User: The target is a NIPSNAP domain-containing protein from Paenibacillus larvae.

Target sequence: MYKVFIEYKILEEFCEHYMDFMKIQTEKHGITWMEGTDQPLLFVELWDNVSLEEFETMKKERKAPSHPEWGKLEGWVKGGLSKLHIWHFKVL

Starting antibody Fv, numbered sequentially along each chain: VH: DVQLQESGPSLVKPSQTLSLTCSVTGDSITNDLWSWIRKFPGNRLEYMGFVLYGGGAIYNPSLKSRISITRDTSKNQYYLDLNSVTTEDTATYYCANYYLDYWGQGTLVTVSA VL: DIVLTQSPATLSVTPGNSVSLSCRASQSVLQFLHWYQQKSHESPRLLIKYASERASGIPSRFSGSGSGTDFTLSINSVETEDFGMYFCQQDMFLPPTFGGGTKLEIK

Computed backbone of the complex, before any changes:
Amino acid sequence: MYKVFIEYKILEEFCEHYMDFMKIQTEKHGITWMEGTDQPLLFVELWDNVSLEEFETMKKERKAPSHPEWGKLEGWVKGGLSKLHIWHFKVL
Amino acid sequence: DVQLQESGPSLVKPSQTLSLTCSVTGDSITNDLWSWIRKFPGNRLEYMGFVLYGGGAIYNPSLKSRISITRDTSKNQYYLDLNSVTTEDTATYYCANYYLDYWGQGTLVTVSA
Amino acid sequence: DIVLTQSPATLSVTPGNSVSLSCRASQSVLQFLHWYQQKSHESPRLLIKYASERASGIPSRFSGSGSGTDFTLSINSVETEDFGMYFCQQDMFLPPTFGGGTKLEIK
């Protein structure tokens, strides 16, 4: 079984917009969505059951400011989407 | 302007633990992901591993259970521990951020009896 | 692990001429391929990110192209300060990996 782990920091001035956006995305995709307990504005997404091929597409889309939906995060992530970190893991 | 500085021993005996420190200035280490890279004789580079925002680490499987990367946010430092070294671990060790746009100057560590 | 194969291993060139350095990946890394320069006694320096985007402060004589498995670093009109080692690096998949390098030397 494979999972995707994503982490990034959100600019404080956009946190409300980010939270509203992610509430929709979390429900739509079944994302485990978390905030750091001692690091405010640090967010983590855990995506279940993502194949390698699906991960390749996901990484391309999540790092693209031009993506019609996920591209919104370019203005909200501290340092832009170049600072959105995304990895694929095999569950042991 | 972010600057990185490696420090630690230049000579380590086989079977010992190689321990290095990276001191970061110009930004808080909580604002990026931080890695260790090494360059072997013969110019081969290896990405050893990196520390996440939360302080957990991800390691190159080639180093398996020998490697530990940790950090101390109060000192703005992060660390490499490499256990059970052999002469094959002789290399120049670099600290860098995950995306490798900031590098330390590198420190040569020789593993020799 | 993703293997990056750089060719040639050594490239001799007269200053003023242009060169191309090759990097091939064992499987597609999309655009997640980066180029570094390392001169003697220096740390590596980022030249090109995401296959074709010059890093800040990099002269326009450096350019990158390719995607997927085949990548090229081009240097138009090589200058004397360009001699040294060149590495490609991928971060599409864990662990990130480097190519074996191309040494650019004076002919």
């Amino acid at each position: 079984m494979y999972k995707v782990f994503i982490e990034y920091k959100i600019l404080e001035e956009f946190c409300e917009h980010y939270m509203d956006f992610m509430k929709i995305q979390t429900e739509k995709h079944g994302i485990t969505w978390m905030e750091g307990t001692d690091q405010p504005l640090l967010f983590v997404e855990l995506w279940d059951n993502v194949s390698l091929e699906e991960f390749e597409t996901m990484k391309k889309e999540r790092k693209a400011p031009s993506h019609p939906e996920w591209g919104k995060l370019e203005g909200w992530v501290k340092g832009g989407l170049s600072k959105l970190h995304i990895w694929h893991f095999k569950v042991l | 302007d972010v600057q990185l500085q490696e420090s630690g021993p230049s000579l380590v005996k086989p079977s010992q633990t190689l321990s290095l420190t990276c001191s970061v200035t110009g930004d808080s280490i909580t604002n990026d992901l931080w890695s260790w890279i090494r360059k072997f004789p013969g110019n081969r580079l290896e990405y050893m591993g990196f520390v996440l925002y939360g302080g957990g680490a991800i390691y190159n499987p080639s180093l398996k259970s020998r490697i530990s990367i940790t950090r101390d946010t109060s000192k703005n430092q992060y660390y490499l521990d490499l256990n059970s070294v052999t002469t094959e671990d002789t290399a120049t060790y670099y600290c860098a951020n995950y995306y490798l746009d900031y590098w330390g100057q590198g420190t040569l560590v020789t593993v020799s009896a | 692990d993703i293997v990056l194969t750089q060719s040639p291993a050594t490239l001799s060139v007269t200053p003023g001429n242009s060169v191309s350095l090759s990097c091939r990946a064992s499987q597609s890394v999309l655009q997640f391929l980066h180029w570094y320069q390392q001169k003697s006694h220096e740390s590596p320096r980022l030249l090109i990110k995401y296959a074709s985007e010059r890093a800040s402060g990099i002269p326009s004589r450096f350019s990158g192209s390719g995607s997927g498995t085949d990548f090229t670093l081009s240097i138009n009109s090589v200058e004397t300060e360009d001699f040294g080692m060149y590495f490609c690096q991928q971060d599409m998949f864990l662990p990130p990996t480097f190519g074996g390098g191309t040494k650019l030397e004076i002919k």

Reply: All structures and effects on binding here are a model's predictions, presumably reasonable guesses but not measurements.

User: What does VH L52I, in CDR-H2, do in the first trial?

Reply: It is predicted to be strongly beneficial and becomes the incumbent. Isoleucine keeps leucine's contacts with target E7 and W87 and adds F5, while VH I58 now reaches W87. Earlier branching may fit this aromatic patch better, outweighing the hydrogen bonds lost from VH Y53 to target H85 and VH Y99 to target K63.

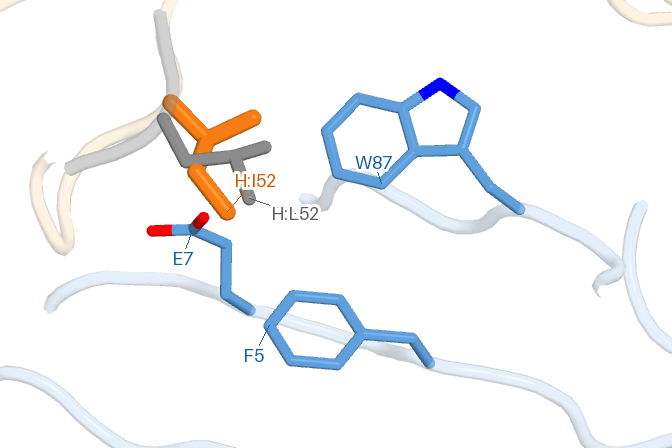
VH L52I beside target F5, E7 and W87, with the old side chain gray, the new one orange and target residues blue. Here and below, any dashes link polar atoms that lie close in one sampled model; only those that persist from model to model count as bonds in the text.

User: What about VH N31S, in CDR-H1?

Reply: The edit is predicted to be neutral, so the incumbent stays. Asparagine only grazes target K9 and K78, and serine grazes just K9, so little seems to be at stake.

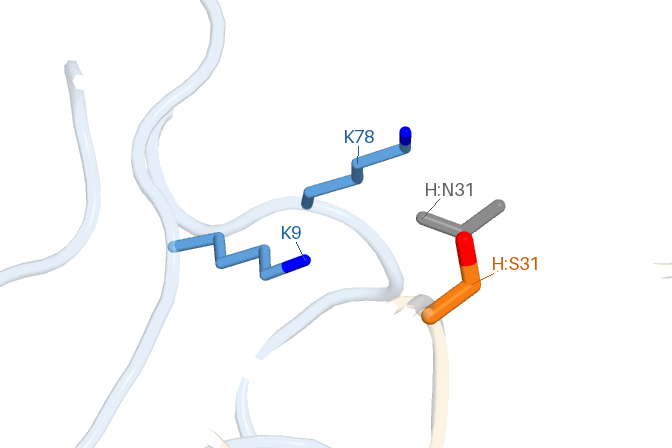
VH N31S with target K9 and K78.

User: And VH L33V, in the same loop?

Reply: This design is less likely to bind, by the model, and is dropped. Leucine lies against target H85 and W87, but the shorter valine reaches only H85. VH Y99 also loses its contact with target K83 and its hydrogen bond to H85. New hydrogen bonds from VH T30 and Y53 apparently fail to compensate.

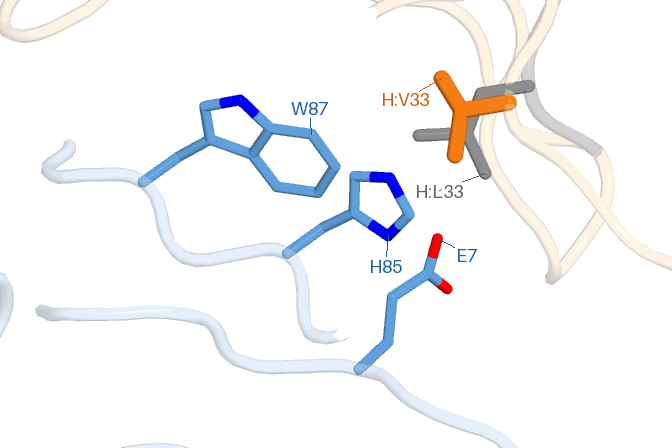
VH L33V with target E7, H85 and W87.

User: How does VH I52Y+Y53H+I58L fare?

Reply: It is predicted to be severely damaging. In the incumbent, these CDR-H2 residues cover target strand residues including F5, E7, H85, W87 and F89. The variant cannot be placed reliably, so its contacts are unknown and no single edit can be blamed.

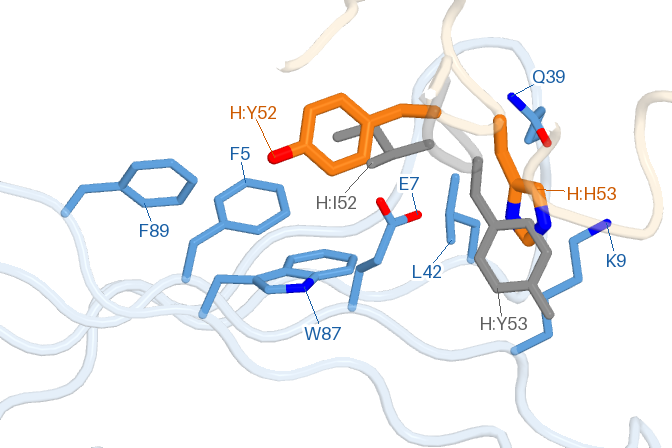
VH Y53H and I52Y laid onto the incumbent's pose, with target F5, E7, K9, Q39, L42, W87 and F89.

User: What happens with VH Y53N + VL Y50P?

Reply: The pair is predicted to be highly deleterious. Asparagine keeps the backbone hydrogen bonds to target E7 and Q39 and adds a bond to E7, but of tyrosine's broad packing only L42 remains. In CDR-L2, proline gives up faint contact with target K63 and S82, and the pose shifts. Either the missing VH ring or proline's backbone constraint could be responsible.

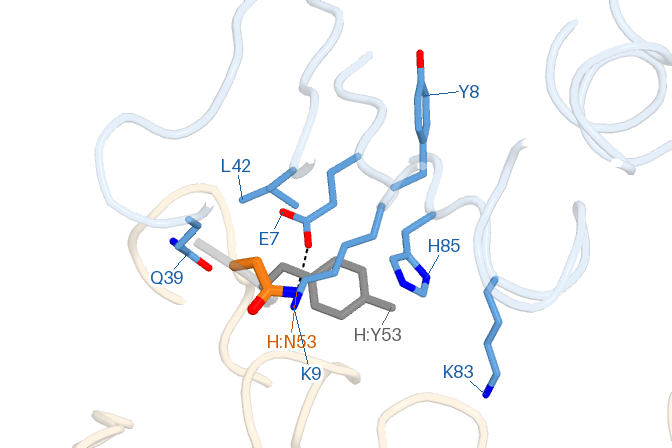
VH Y53N with target E7, Y8, K9, Q39, L42, K83 and H85.

User: And VH L33K + VL Y50H?

Reply: Binding is far less likely, by the model, which finds no dependable placement. Lysine puts a charge where leucine meets target H85 and W87, plausibly a costly burial. VL Y50 only skims the target, but its edit cannot be cleared.

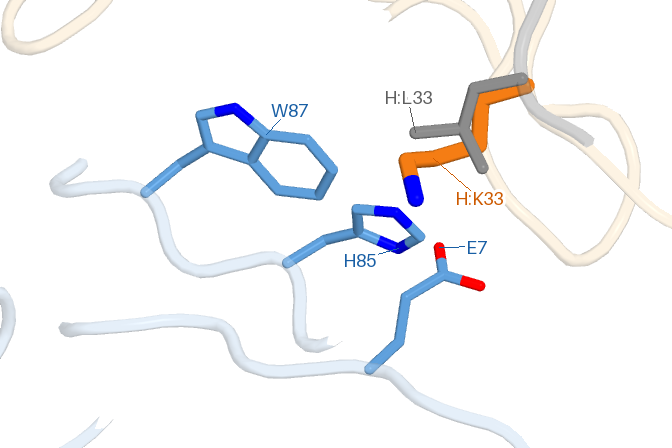
VH L33K laid onto the incumbent's pose, with target E7, H85 and W87.

User: What comes of VH L33V+Y99D?

Reply: The combination is predicted to be advantageous and becomes the incumbent. Valine again touches target H85 without W87. In CDR-H3, aspartate trades tyrosine's contacts with target S82, K83 and H85 for a salt bridge to K83, and VH Y98 gains packing against H85. Since L33V alone is unfavorable, Y99D makes the difference in this background, probably through charge pairing.

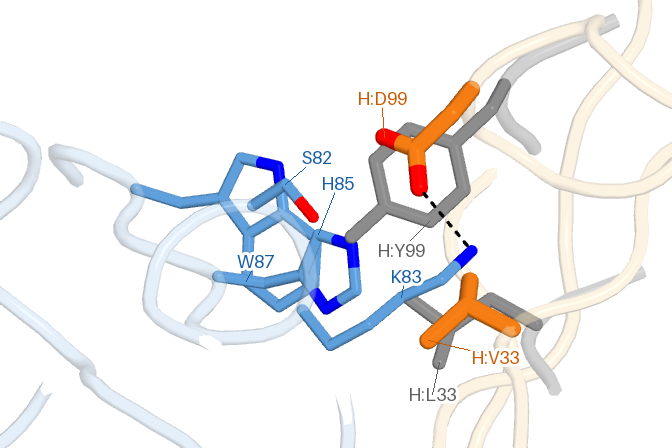
VH Y99D and L33V with target S82, K83, H85 and W87.

User: How about VH I52L + VL Q31R+L94R?

Reply: A strongly deleterious effect is predicted. VH leucine retains target W87 but loses F5 and E7, consistent with the first trial. VL R31 loses glutamine's faint contact with target K60. In CDR-L3, R94 keeps W87 and bonds to the target H88 backbone, but gives up F89. Thinner coverage of the aromatic patch is a plausible shared cause.

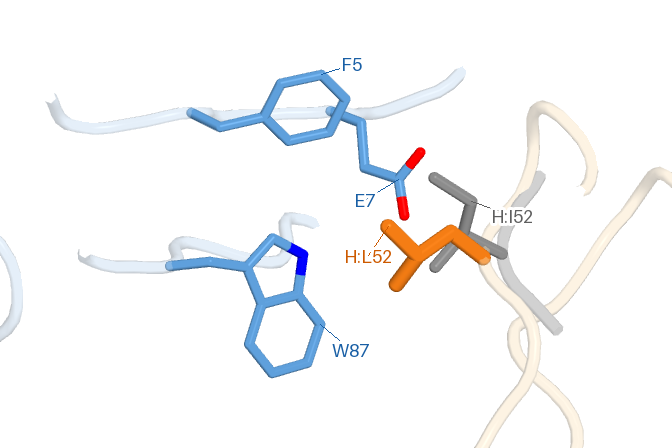
VH I52L with target F5, E7 and W87.

User: What does VH F50G+Y53V+G54K do?

Reply: It is predicted to be very damaging. Glycine removes the CDR-H2 ring resting on target W87. Valine keeps the backbone bonds to target E7 and Q39 but loses Y8, H85 and the bond to the K83 backbone. Lysine preserves glycine's backbone bond to E7 and adds contact with F5. Losing both aromatic side chains may outweigh that gain.

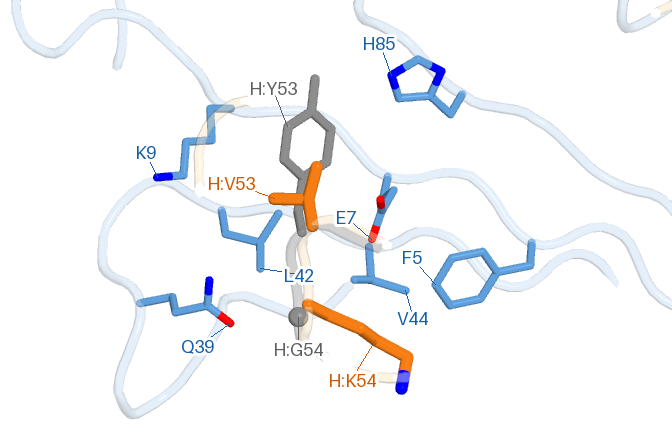
VH Y53V and G54K with target F5, E7, K9, Q39, L42, V44 and H85.

User: And VH Y98E + VL F32L?

Reply: By the model, this variant is much less likely to bind. Glutamate bonds to target H85 and still touches W87, but loses tyrosine's packing against H85 and hydrogen bond to W87. In CDR-L1, phenylalanine spans target K59, K60 and K63, whereas leucine meets E56 and K59. A broad ring may suit those long lysine side chains, though either edit could explain the drop.

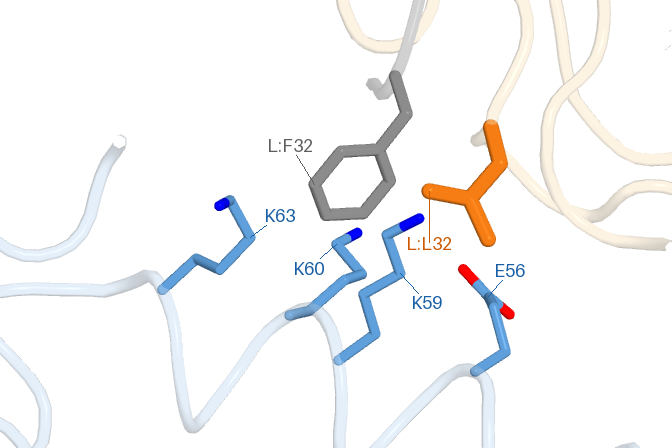
VL F32L with target E56, K59, K60 and K63.

User: What about VH D101E + VL L30G+F93L?

Reply: These edits are predicted to be beneficial and are carried forward. In CDR-H3, the longer glutamate turns marginal contact with target K83 into a salt bridge. VL G30 largely releases target E56, which gains a hydrogen bond from VL S28. VL L93 keeps target L52 and exchanges E56 for F55, a more hydrophobic partner. Each change could help, but none is tested alone.

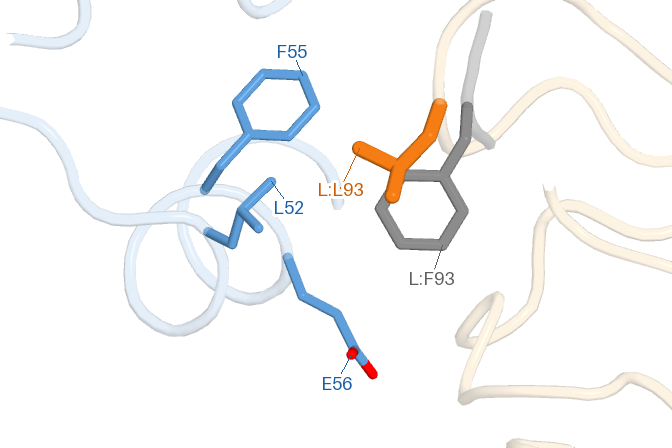
VL F93L with target L52, F55 and E56.

User: How does VH Y98T fare?

Reply: It is predicted to be deleterious. Tyrosine rests against target H85 and W87 and hydrogen-bonds to W87, while threonine makes no lasting contact. It keeps a hydroxyl but apparently lacks the reach, and this lone edit supports a role for the tyrosine.

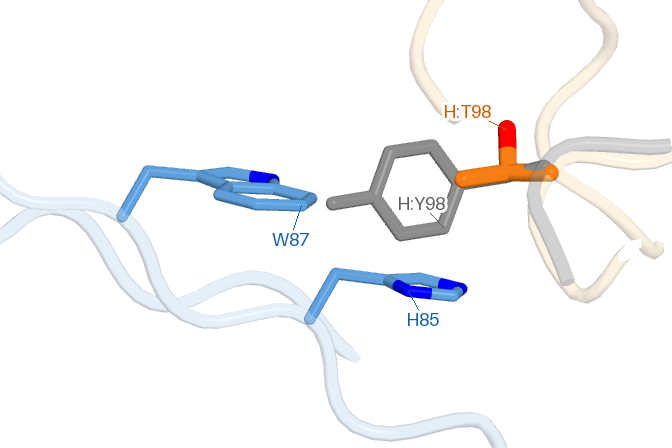
VH Y98T with target H85 and W87.

User: And VL D91Y+L94A, in CDR-L3?

Reply: The model makes this pair less likely to bind. Position 91 bonds to target K59 through its backbone with either side chain. Alanine only brushes target W87 and loses leucine's contact with F89, while VL F32 loses K63. Reduced packing may be the cost, though removing an acid near target lysines could also matter.

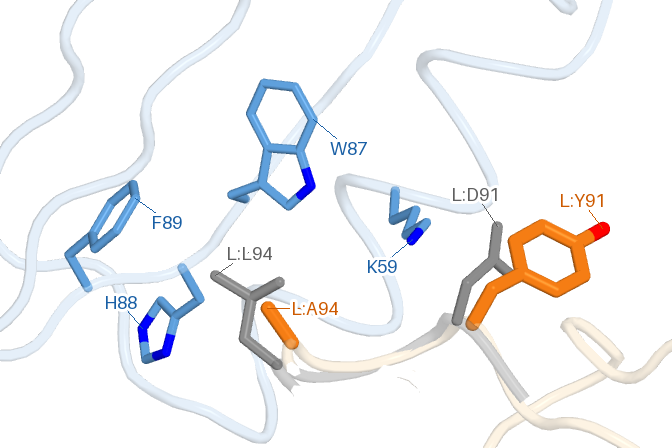
VL L94A and D91Y with target K59, W87, H88 and F89.

User: What does VL Y50R do?

Reply: It is predicted to be tolerated, with no clear gain, so the incumbent stands. Tyrosine only skims target K63 and S82, and arginine has no steady partner. That suggests the VH edits drive the earlier losses involving this position, although proline or histidine could behave differently.

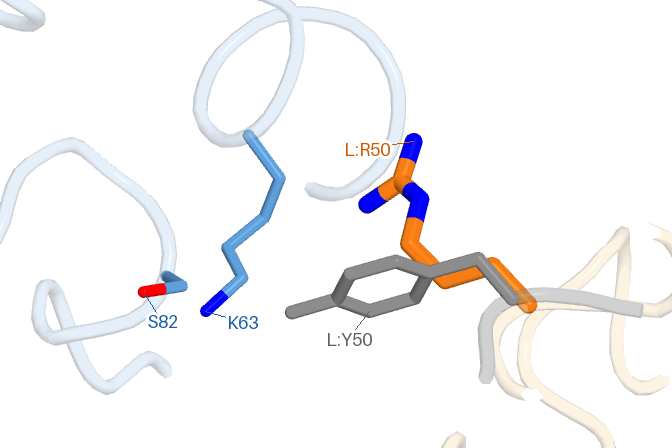
VL Y50R with target K63 and S82.

User: And VH F50R?

Reply: This edit is predicted to be severely damaging. Phenylalanine sits against target W87, which arginine hardly reaches. A flexible, charged side chain is probably a poor substitute for a ring beside the tryptophan.

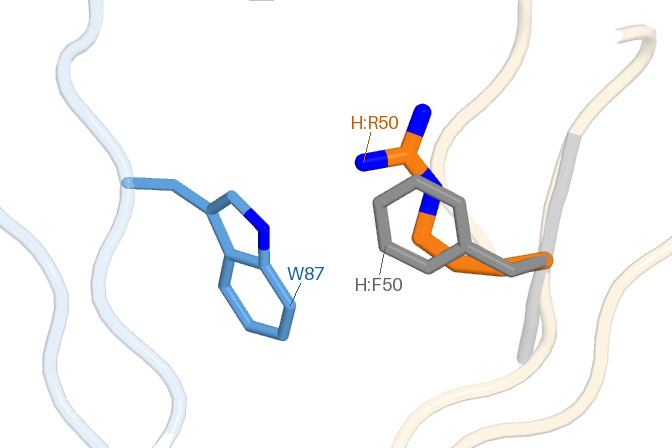
VH F50R with target W87.

User: What happens with VH F50L + VL S28E?

Reply: The pair is predicted to be deleterious, though less so than VH F50R. Leucine still contacts target W87, and glutamate swaps serine's hydrogen bond to target E56 for a salt bridge with K60. However, VH Y98 loses its bond to W87, VL M92 loses target F55 and VL L94 loses F89. The surrounding fit seems to loosen, but which edit causes that is unresolved.

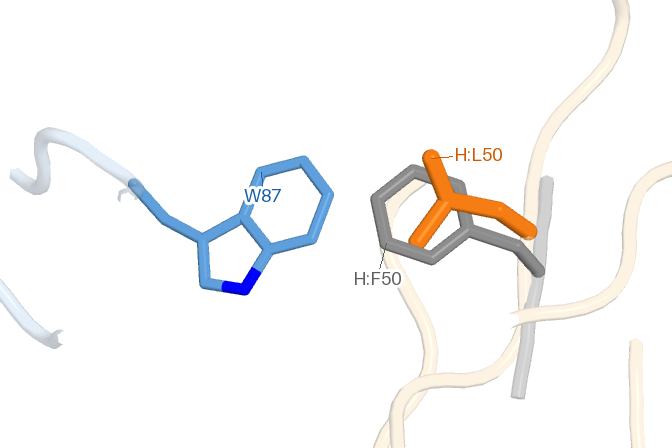
VH F50L with target W87.

User: Which design is best overall?

Reply: The incumbent from trial 11, carrying VH L33V+L52I+Y99D+D101E and VL L30G+F93L. It is far more likely to bind than the start, by the model, and its interface is confidently predicted.

Final sequence: VH: DVQLQESGPSLVKPSQTLSLTCSVTGDSITNDVWSWIRKFPGNRLEYMGFVIYGGGAIYNPSLKSRISITRDTSKNQYYLDLNSVTTEDTATYYCANYDLEYWGQGTLVTVSA VL: DIVLTQSPATLSVTPGNSVSLSCRASQSVGQFLHWYQQKSHESPRLLIKYASERASGIPSRFSGSGSGTDFTLSINSVETEDFGMYFCQQDMLLPPTFGGGTKLEIK

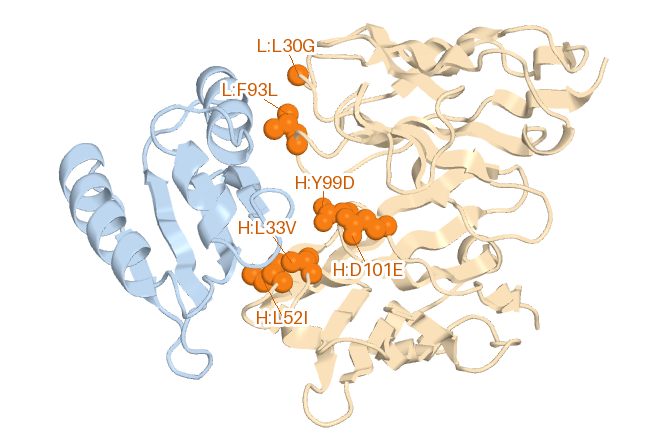
The final complex, with the target pale blue, the binder pale orange and side chains that differ from the start as orange spheres.

User: What does this target want from a binder?

Reply: The predictions favor close hydrophobic coverage of the target's strands around W87. The clearest preferences are isoleucine at VH 52, reaching target F5, phenylalanine at VH 50, and tyrosine at VH 98. VH Y53, VH I58 and VL L94 extend that coverage from target E7 to F89, though they are only changed alongside other edits.

Target K83 appears to favor acidic partners: VH D99 and, less certainly, E101 join VH D32 there. On the target's helix, the best design sets VL M92 and L93 against F55, and the ring of VL F32 across K59, K60 and K63. VH 31 and VL 50 each accept a substitution without gain.

The predictions argue against shrinking the side chains around target W87 or putting charges among them. Even VH V33 is favored only in company with D99, and a new salt bridge or hydrogen bond need not repay lost packing.